# Designing a minibinder against a Parcubacteria hydrolase

A tyrosine flanked by two acidic residues marks one strand of the target, a Zn-dependent hydrolase of the beta-lactamase fold from the Parcubacteria group. Nearby lie hydrophobic side chains and loops rich in glutamate. Every structure and binding effect described here is a computed prediction, and nothing has been measured.

Target sequence: MIITWHGEGCFKCQSGEISILSDPSTLRFKPNIVLRTLVKVPPEEEGGEILVVNTPGEYDAFGVNIKGFQLKKESTESFIKTIYLVDFEGVRFCFLGHISEMLEATEMEGLEAIDVLFVPGGGKPFVSQGEAVKLINQLAPKIVIPSFFKDTREFMKEFGKQAEPLDKFTFKKKDLSEKGTELVILKI

Starting binder, 64 residues: MRLVFFEEVGGFRFIARQESPRTFVLIIEVRGEKNTIRFRARDLEDALRTFEQIIRVFMRREER

In silico complex, binder last:
């Protein structure tokens, strides 16, 4: 599994011929699947040959299982915020996307056994660094990767862990630690 | 749950159902494999556009 960051909330997760791209500003990467965690209502038509997941539900495609959960308190008549739980090549990803408030108990339901968590790490307008750390502790992922940041120093201080930025994160499911959460910071 | 449409084309079987007023299911069968997509939409008209988009994606992938 290879993970790269392309800025903001845009991560590419690739294994073999299949790639998943979150919240992209452009579709030139031609991924198989796009996840959109914030969409206006009605969603714009896009993708062509790309499966664009932009509404809550469960999508089973290309050996990938995707569950989208609407953040009801953070959604309006004009915009839907969705978080995604993705099972891909035996790895469970959770994309918190554009979250700006703590999750409620009902929203936490079913978010178990997360291998890789993508969480906003830059503070406002998203969850604060303190809120992000609470979410990490509650979800207990094996790997956490911050998004939506210019600088990670405050995030690292709040989380109590250090990491040097990487151009990419390459791993196998079997090599992920069973103890605690590892911090991975990506750079473009 | 009510049937919206059933289509056999290009070696695919597509089964679209409405589970509730805003919940829709598309079952896609091809070469013994089954994929299921369950999603929310405001109404059937919006759901039909989504069904069409997903069907197009699956059929284009099989042409390669």
């Amino acid at each position: 599994m290879i993970i790269t960051w392309h800025g903001e909330g845009c991560f590419k997760c690739q294994s073999g011929e299949i790639s998943i791209l979150s919240d992209p500003s452009t579709l030139r990467f031609k991924p198989n699947i796009v996840l959109r965690t914030l969409v206006k209502v009605p969603p714009e038509e896009e993708g062509g040959e790309i499966l664009v997941v932009n509404t809550p539900g469960e999508y089973d495609a290309f050996g990938v299982n995707i569950k989208g959960f609407q953040l009801k308190k953070e959604s309006t008549e004009s915009f839907i915020k969705t978080i995604y739980l993705v099972d891909f090549e035996g790895v469970r990803f959770c994309f918190l996307g554009h979250i700006s408030e703590m999750l409620e108990a009902t929203e936490m339901e079913g978010l178990e056994a997360i291998d890789v968590l993508f969480v906003p790490g830059g503070g406002k307008p998203f969850v604060s660094q303190g809120e992000a750390v609470k979410l990490i502790n509650q979800l207990a992922p094996k790997i956490v990767i911050p998004s939506f940041f210019k600088d990670t120093r405050e995030f690292m201080k709040e989380f109590g862990k250090q990491a040097e930025p990487l151009d990419k994160f390459t791993f196998k499911k079997k090599d992920l630690s069973e103890k605690g959460t590892e911090l991975v910071i990506l750079k473009i | 749950m009510r049937l919206v449409f059933f289509e056999e084309v290009g070696g695919f079987r597509f089964i679209a159902r409405q589970e509730s007023p805003r919940t829709f299911v598309l079952i896609i069968e091809v070469r013994g494999e089954k994929n299921t997509i369950r999603f929310r939409a405001r109404d059937l008209e919006d759901a039909l556009r989504t069904f069409e988009q997903i069907i197009r994606v699956f059929m284009r992938r099989e042409e390669r």

The binder's fourth strand pairs with the target through backbone hydrogen bonds to P56, E58 and D60, while its I37 and F39 rest on target Y59. The binder's helix lies against target E49, I50, L51, A61 and F62. Each step makes substitutions in the parent, the best design so far, and is judged against it.

## Step 1: N35F and R38A

Q: On the binder's strand, N35 lies against target D60, and R38 shares a backbone hydrogen bond with target E58. What follows from N35F with R38A?

A: The variant is far less likely to bind, by the model, and both substitutions are dropped. It has no reliable placement on the target. Phenylalanine may suit an acidic neighbor poorly, and alanine removes a positive charge near E58, but their effects cannot be separated.

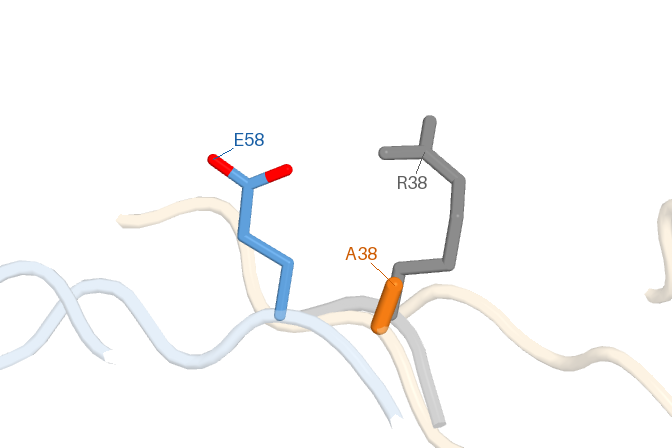
R38A near target E58, with the variant overlaid on the parent's pose, the old side chain gray, the new one orange and the target blue. These views use one predicted model apiece and draw its polar contacts as dashes; the text counts only contacts that most of the models share.

## Step 2: N35Q and Q53Y

Q: Binder N35 touches target D60, while Q53 in the helix has no consistent partner. How do N35Q and Q53Y fare together?

A: They are predicted to be very damaging, so the parent stays. Again the model cannot dock the binder with confidence. Both side chains grow, which could crowd the interface, though either might be responsible.

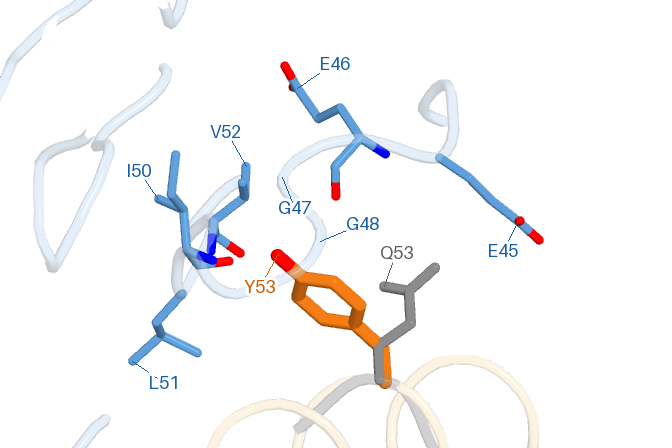
Q53Y, overlaid on the parent's pose, near target E45, E46, I50 and L51.

## Step 3: R60K

Q: R60 in the binder's helix leans on target E49. What does R60K do?

A: The variant is predicted to bind better and becomes the parent. Lysine still meets E49 and keeps a positive charge beside that acid. The contacts offer no explanation for the gain.

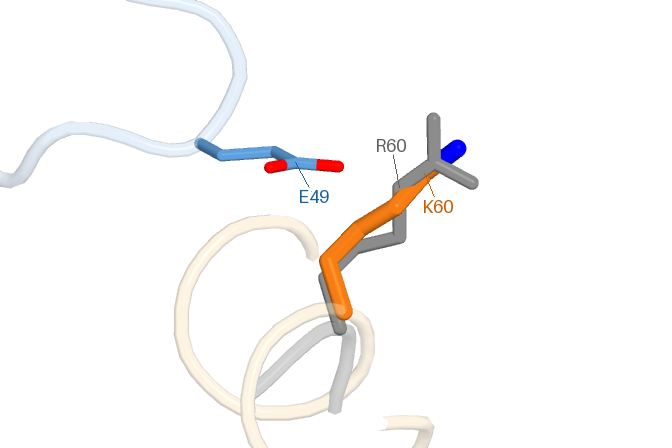
R60K beside target E49.

## Step 4: R40H

Q: Binder R40 forms a backbone hydrogen bond with target P56. What is the effect of R40H?

A: Histidine is predicted to be helpful and is carried forward. The bond to P56 persists, with no added contact. Perhaps a ring suits the neighborhood of a proline better than a long, charged chain does.

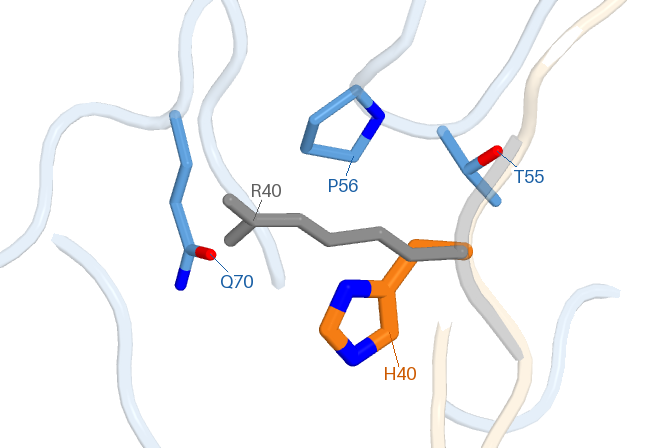
R40H with target T55, P56 and Q70.

## Step 5: Q53L

Q: In this parent, binder Q53 touches target E46 and hydrogen-bonds to it. How does Q53L compare?

A: Predicted binding is much worse, and glutamine stays. Leucine reaches E46, but its side chain cannot hydrogen-bond. Binder R42 also loses target P42, and binder V57 loses target F62. The polar amide may help seat the helix against the target's loop.

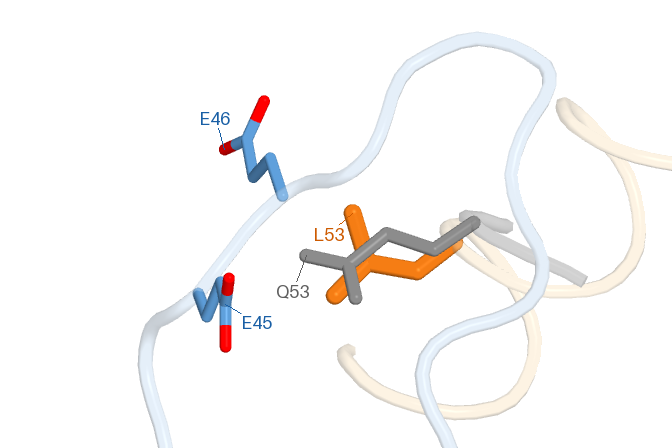
Q53L near target E45 and E46.

## Step 6: I37L

Q: Binder I37 rests on target Y59. What happens with its isomer, in I37L?

A: The substitution is predicted to be very harmful and is discarded. Leucine still touches Y59, so the contacts alone do not account for this. Isoleucine branches next to the backbone, which favors strands and may also give a closer fit to the ring.

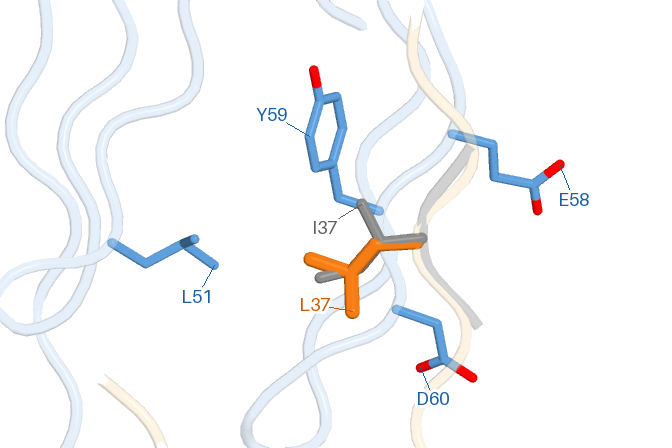
I37L among target L51, E58, Y59 and D60.

## Step 7: I37Y and I54V

Q: Binder I37 sits against target Y59, and I54 in the helix only grazes target L51. What comes of I37Y with I54V?

A: By the model, binding becomes far less likely, and neither is kept. No dependable complex emerges. Tyrosine may be too bulky for a position that is sensitive even to leucine, although valine could contribute by leaving a gap.

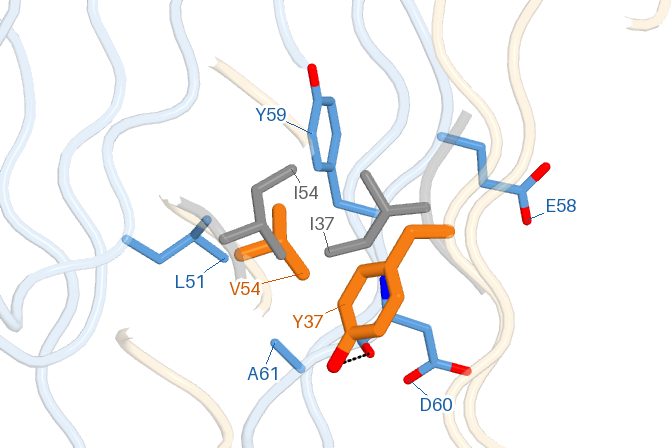
I37Y and I54V near target L51, Y59, D60 and A61.

## Step 8: N35R

Q: Binder N35 contacts the acidic target residue D60. How does N35R turn out?

A: This variant is predicted to bind much worse, leaving the parent unchanged. Arginine touches D60 without forming a salt bridge, and binder T36 loses its backbone hydrogen bond to D60. A larger side chain may disturb this end of the strand pairing, which would also fit the variants carrying phenylalanine and glutamine here.

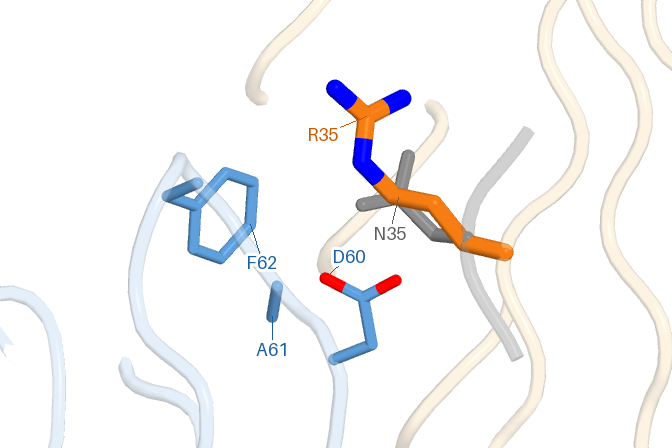
N35R beside target D60, A61 and F62.

## Step 9: H40W and R42L

Q: Binder H40 has a backbone hydrogen bond to target P56, and R42, in the following loop, touches target P42. What do H40W and R42L do?

A: The pair is predicted to be highly advantageous, and both enter the parent. W40 keeps the bond to P56, adds a hydrogen bond to T55 involving the backbone, and lies against target V41, T55, P56 and I80. L42 covers target V41 and P42. Elsewhere, binder D46 gains contact with target P42, and binder R64 forms a salt bridge with target E49. Burying this largely nonpolar patch probably explains the gain, though the credit belongs to the pair.

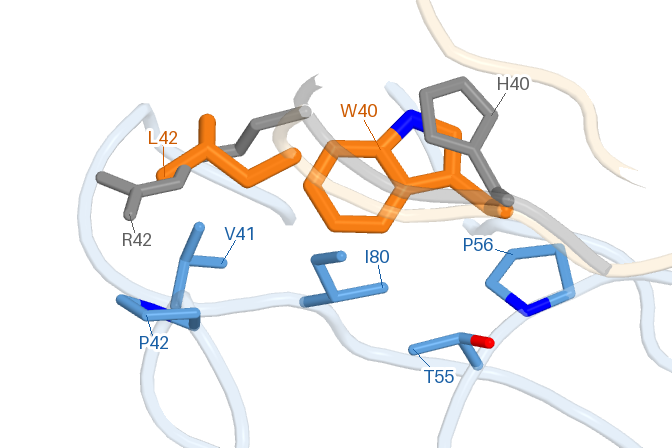
H40W and R42L with target V41, P42, T55, P56 and I80.

## Step 10: I37L and K60G

Q: Binder I37 contacts target Y59, and binder K60 contacts target E49. What results from I37L with K60G?

A: The combination is predicted to be harmful and is set aside. L37 remains on Y59, glycine hardly reaches E49, and binder V57 picks up target I50. Glycine removes a favorable charge and tends to weaken helices, but I37L is already unfavorable alone in an earlier parent, so glycine's share is uncertain.

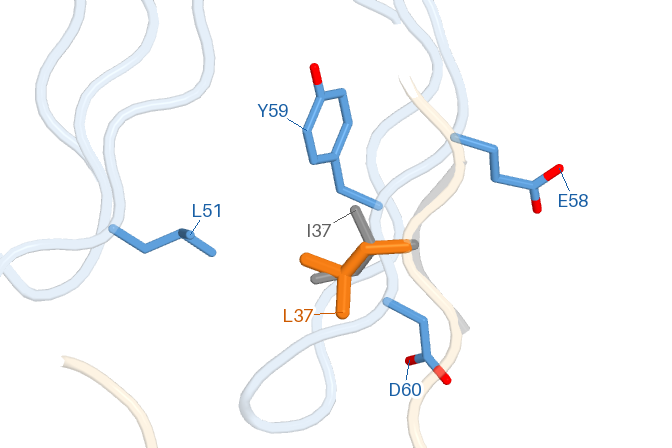
I37L with target L51, E58, Y59 and D60.

## Step 11: Q53F and V57F

Q: Binder Q53 now hydrogen-bonds to the backbone of target I50, while V57 touches target E49, L51 and F62. How do Q53F and V57F fare?

A: The model makes this variant far less likely to bind, so it goes no further. F53 lies on E46 without the hydrogen bond, and F57 meets E49, I50 and L51 but not F62. Binder K60 gains a salt bridge with E49, yet binder T36 loses its backbone bond to target D60. The added bulk may shift the helix and strain the strand pairing.

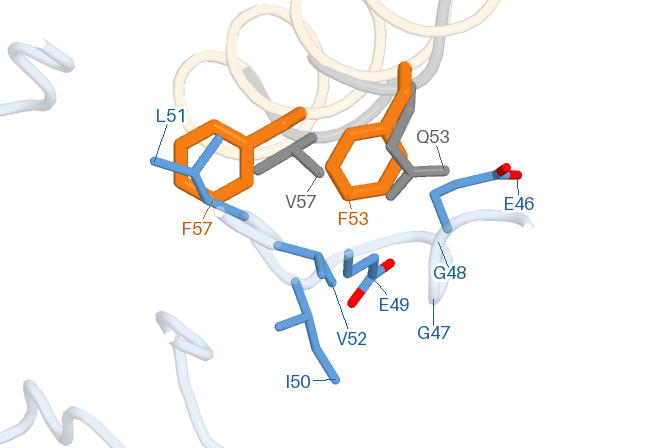
Q53F and V57F near target E46, E49, I50 and L51.

## Step 12: V57A and R61H

Q: Binder V57 touches target E49, L51 and F62, and binder R61 rests on F62. What follows from V57A with R61H?

A: Together they are predicted to be advantageous, giving a new parent. A57 touches only L51, and H61 stays on F62. Binder R49 now reaches target E45, binder I54 settles on L51, and binder R56 hydrogen-bonds to the backbone of target G48, while the salt bridge from R64 to target E49 disappears. Alanine may let the helix sit closer, but histidine could matter as well.

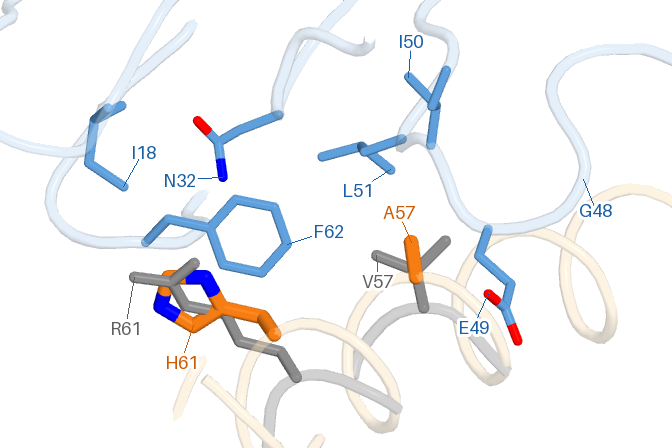
V57A and R61H near target G48, E49, L51 and F62.

## Step 13: I37Y and R38H

Q: Binder I37 lies on target Y59, and R38 pairs through its backbone with target E58. What is the effect of I37Y with R38H?

A: Both are rejected, as the variant is predicted to bind far worse. Its position on the target is uncertain, as with the earlier I37Y variant. That casts suspicion on the tyrosine, though losing arginine's charge near E58 may also hurt.

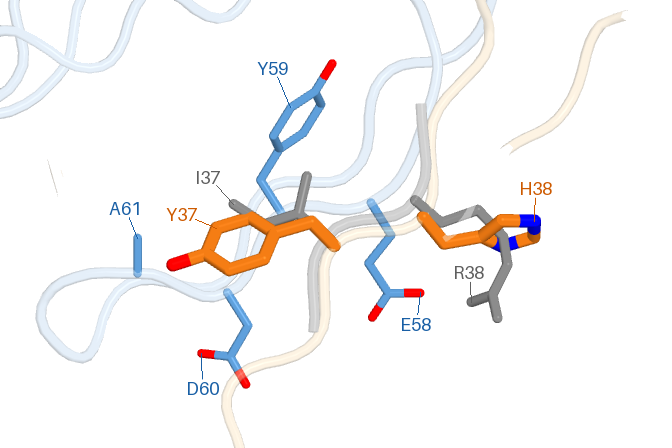
I37Y and R38H along target E58, Y59, D60 and A61.

## Step 14: K60R

Q: Binder K60 now touches target E49 and forms a salt bridge with it. What does K60R do?

A: Arginine is predicted to be tolerated, with no clear change, and lysine is retained. R60 makes the same contact and salt bridge. Lysine's earlier advantage therefore seems to depend on the surrounding design.

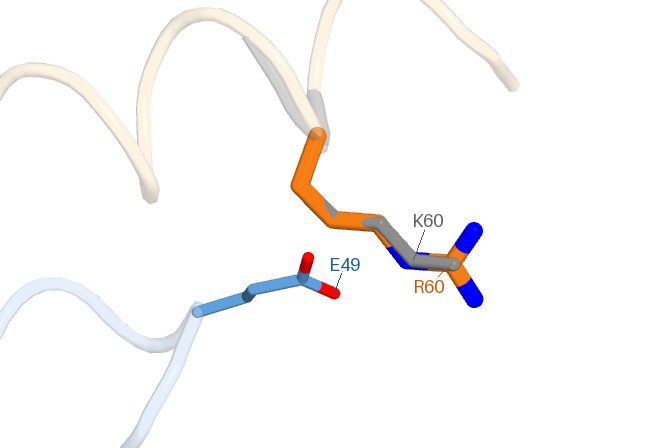
K60R beside target E49.

## Step 15: L42V

Q: Binder L42 covers target V41 and P42. How does L42V compare?

A: Valine is predicted to be harmless but no improvement, so leucine stays. It keeps V41 and loses target P42, suggesting that the proline contact adds little at this position.

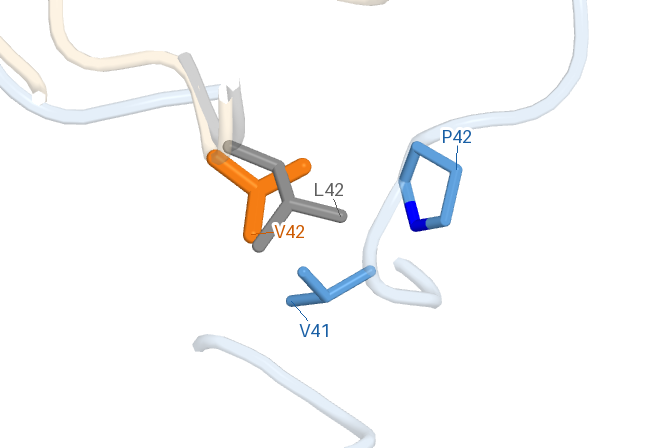
L42V near target V41 and P42.

## What this target wants from a binder

The best design comes from step 12 and is predicted to bind far better than the start, with a confidently modelled interface. It carries R40W, R42L, V57A, R60K and R61H.

Final binder: MRLVFFEEVGGFRFIARQESPRTFVLIIEVRGEKNTIRFWALDLEDALRTFEQIIRAFMKHEER

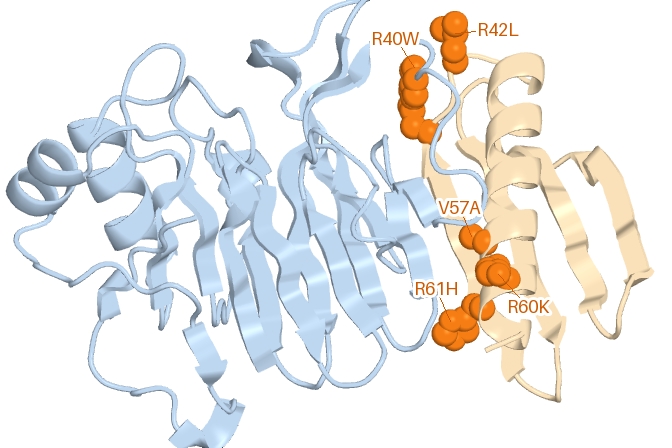
The final complex, with the target pale blue, the binder pale orange and side chains that differ from the start as orange spheres.

The predictions favor a binder strand whose positions 36, 38 and 40 pair with the backbone of target D60, E58 and P56. Along it, they favor a compact asparagine at 35, and I37 and F39 against target Y59. Arginine stays at 38, though it is never varied alone. The largest predicted gain comes from tryptophan at 40 together with leucine at 42, over the patch around target V41 and I80, and valine serves about equally at 42.

On the binder's helix, the predictions favor a hydrogen-bonding glutamine at 53 and a small residue at 57, combined with histidine at 61. I54 and A57 meet target L51, while F58 and H61 meet target F62. Basic side chains suit the acidic loop, with binder R49 facing target E45 and lysine or arginine at 60 facing target E49.

The models argue against enlarging position 35, putting leucine or tyrosine at 37, giving up the amide at 53, or placing phenylalanines at both 53 and 57.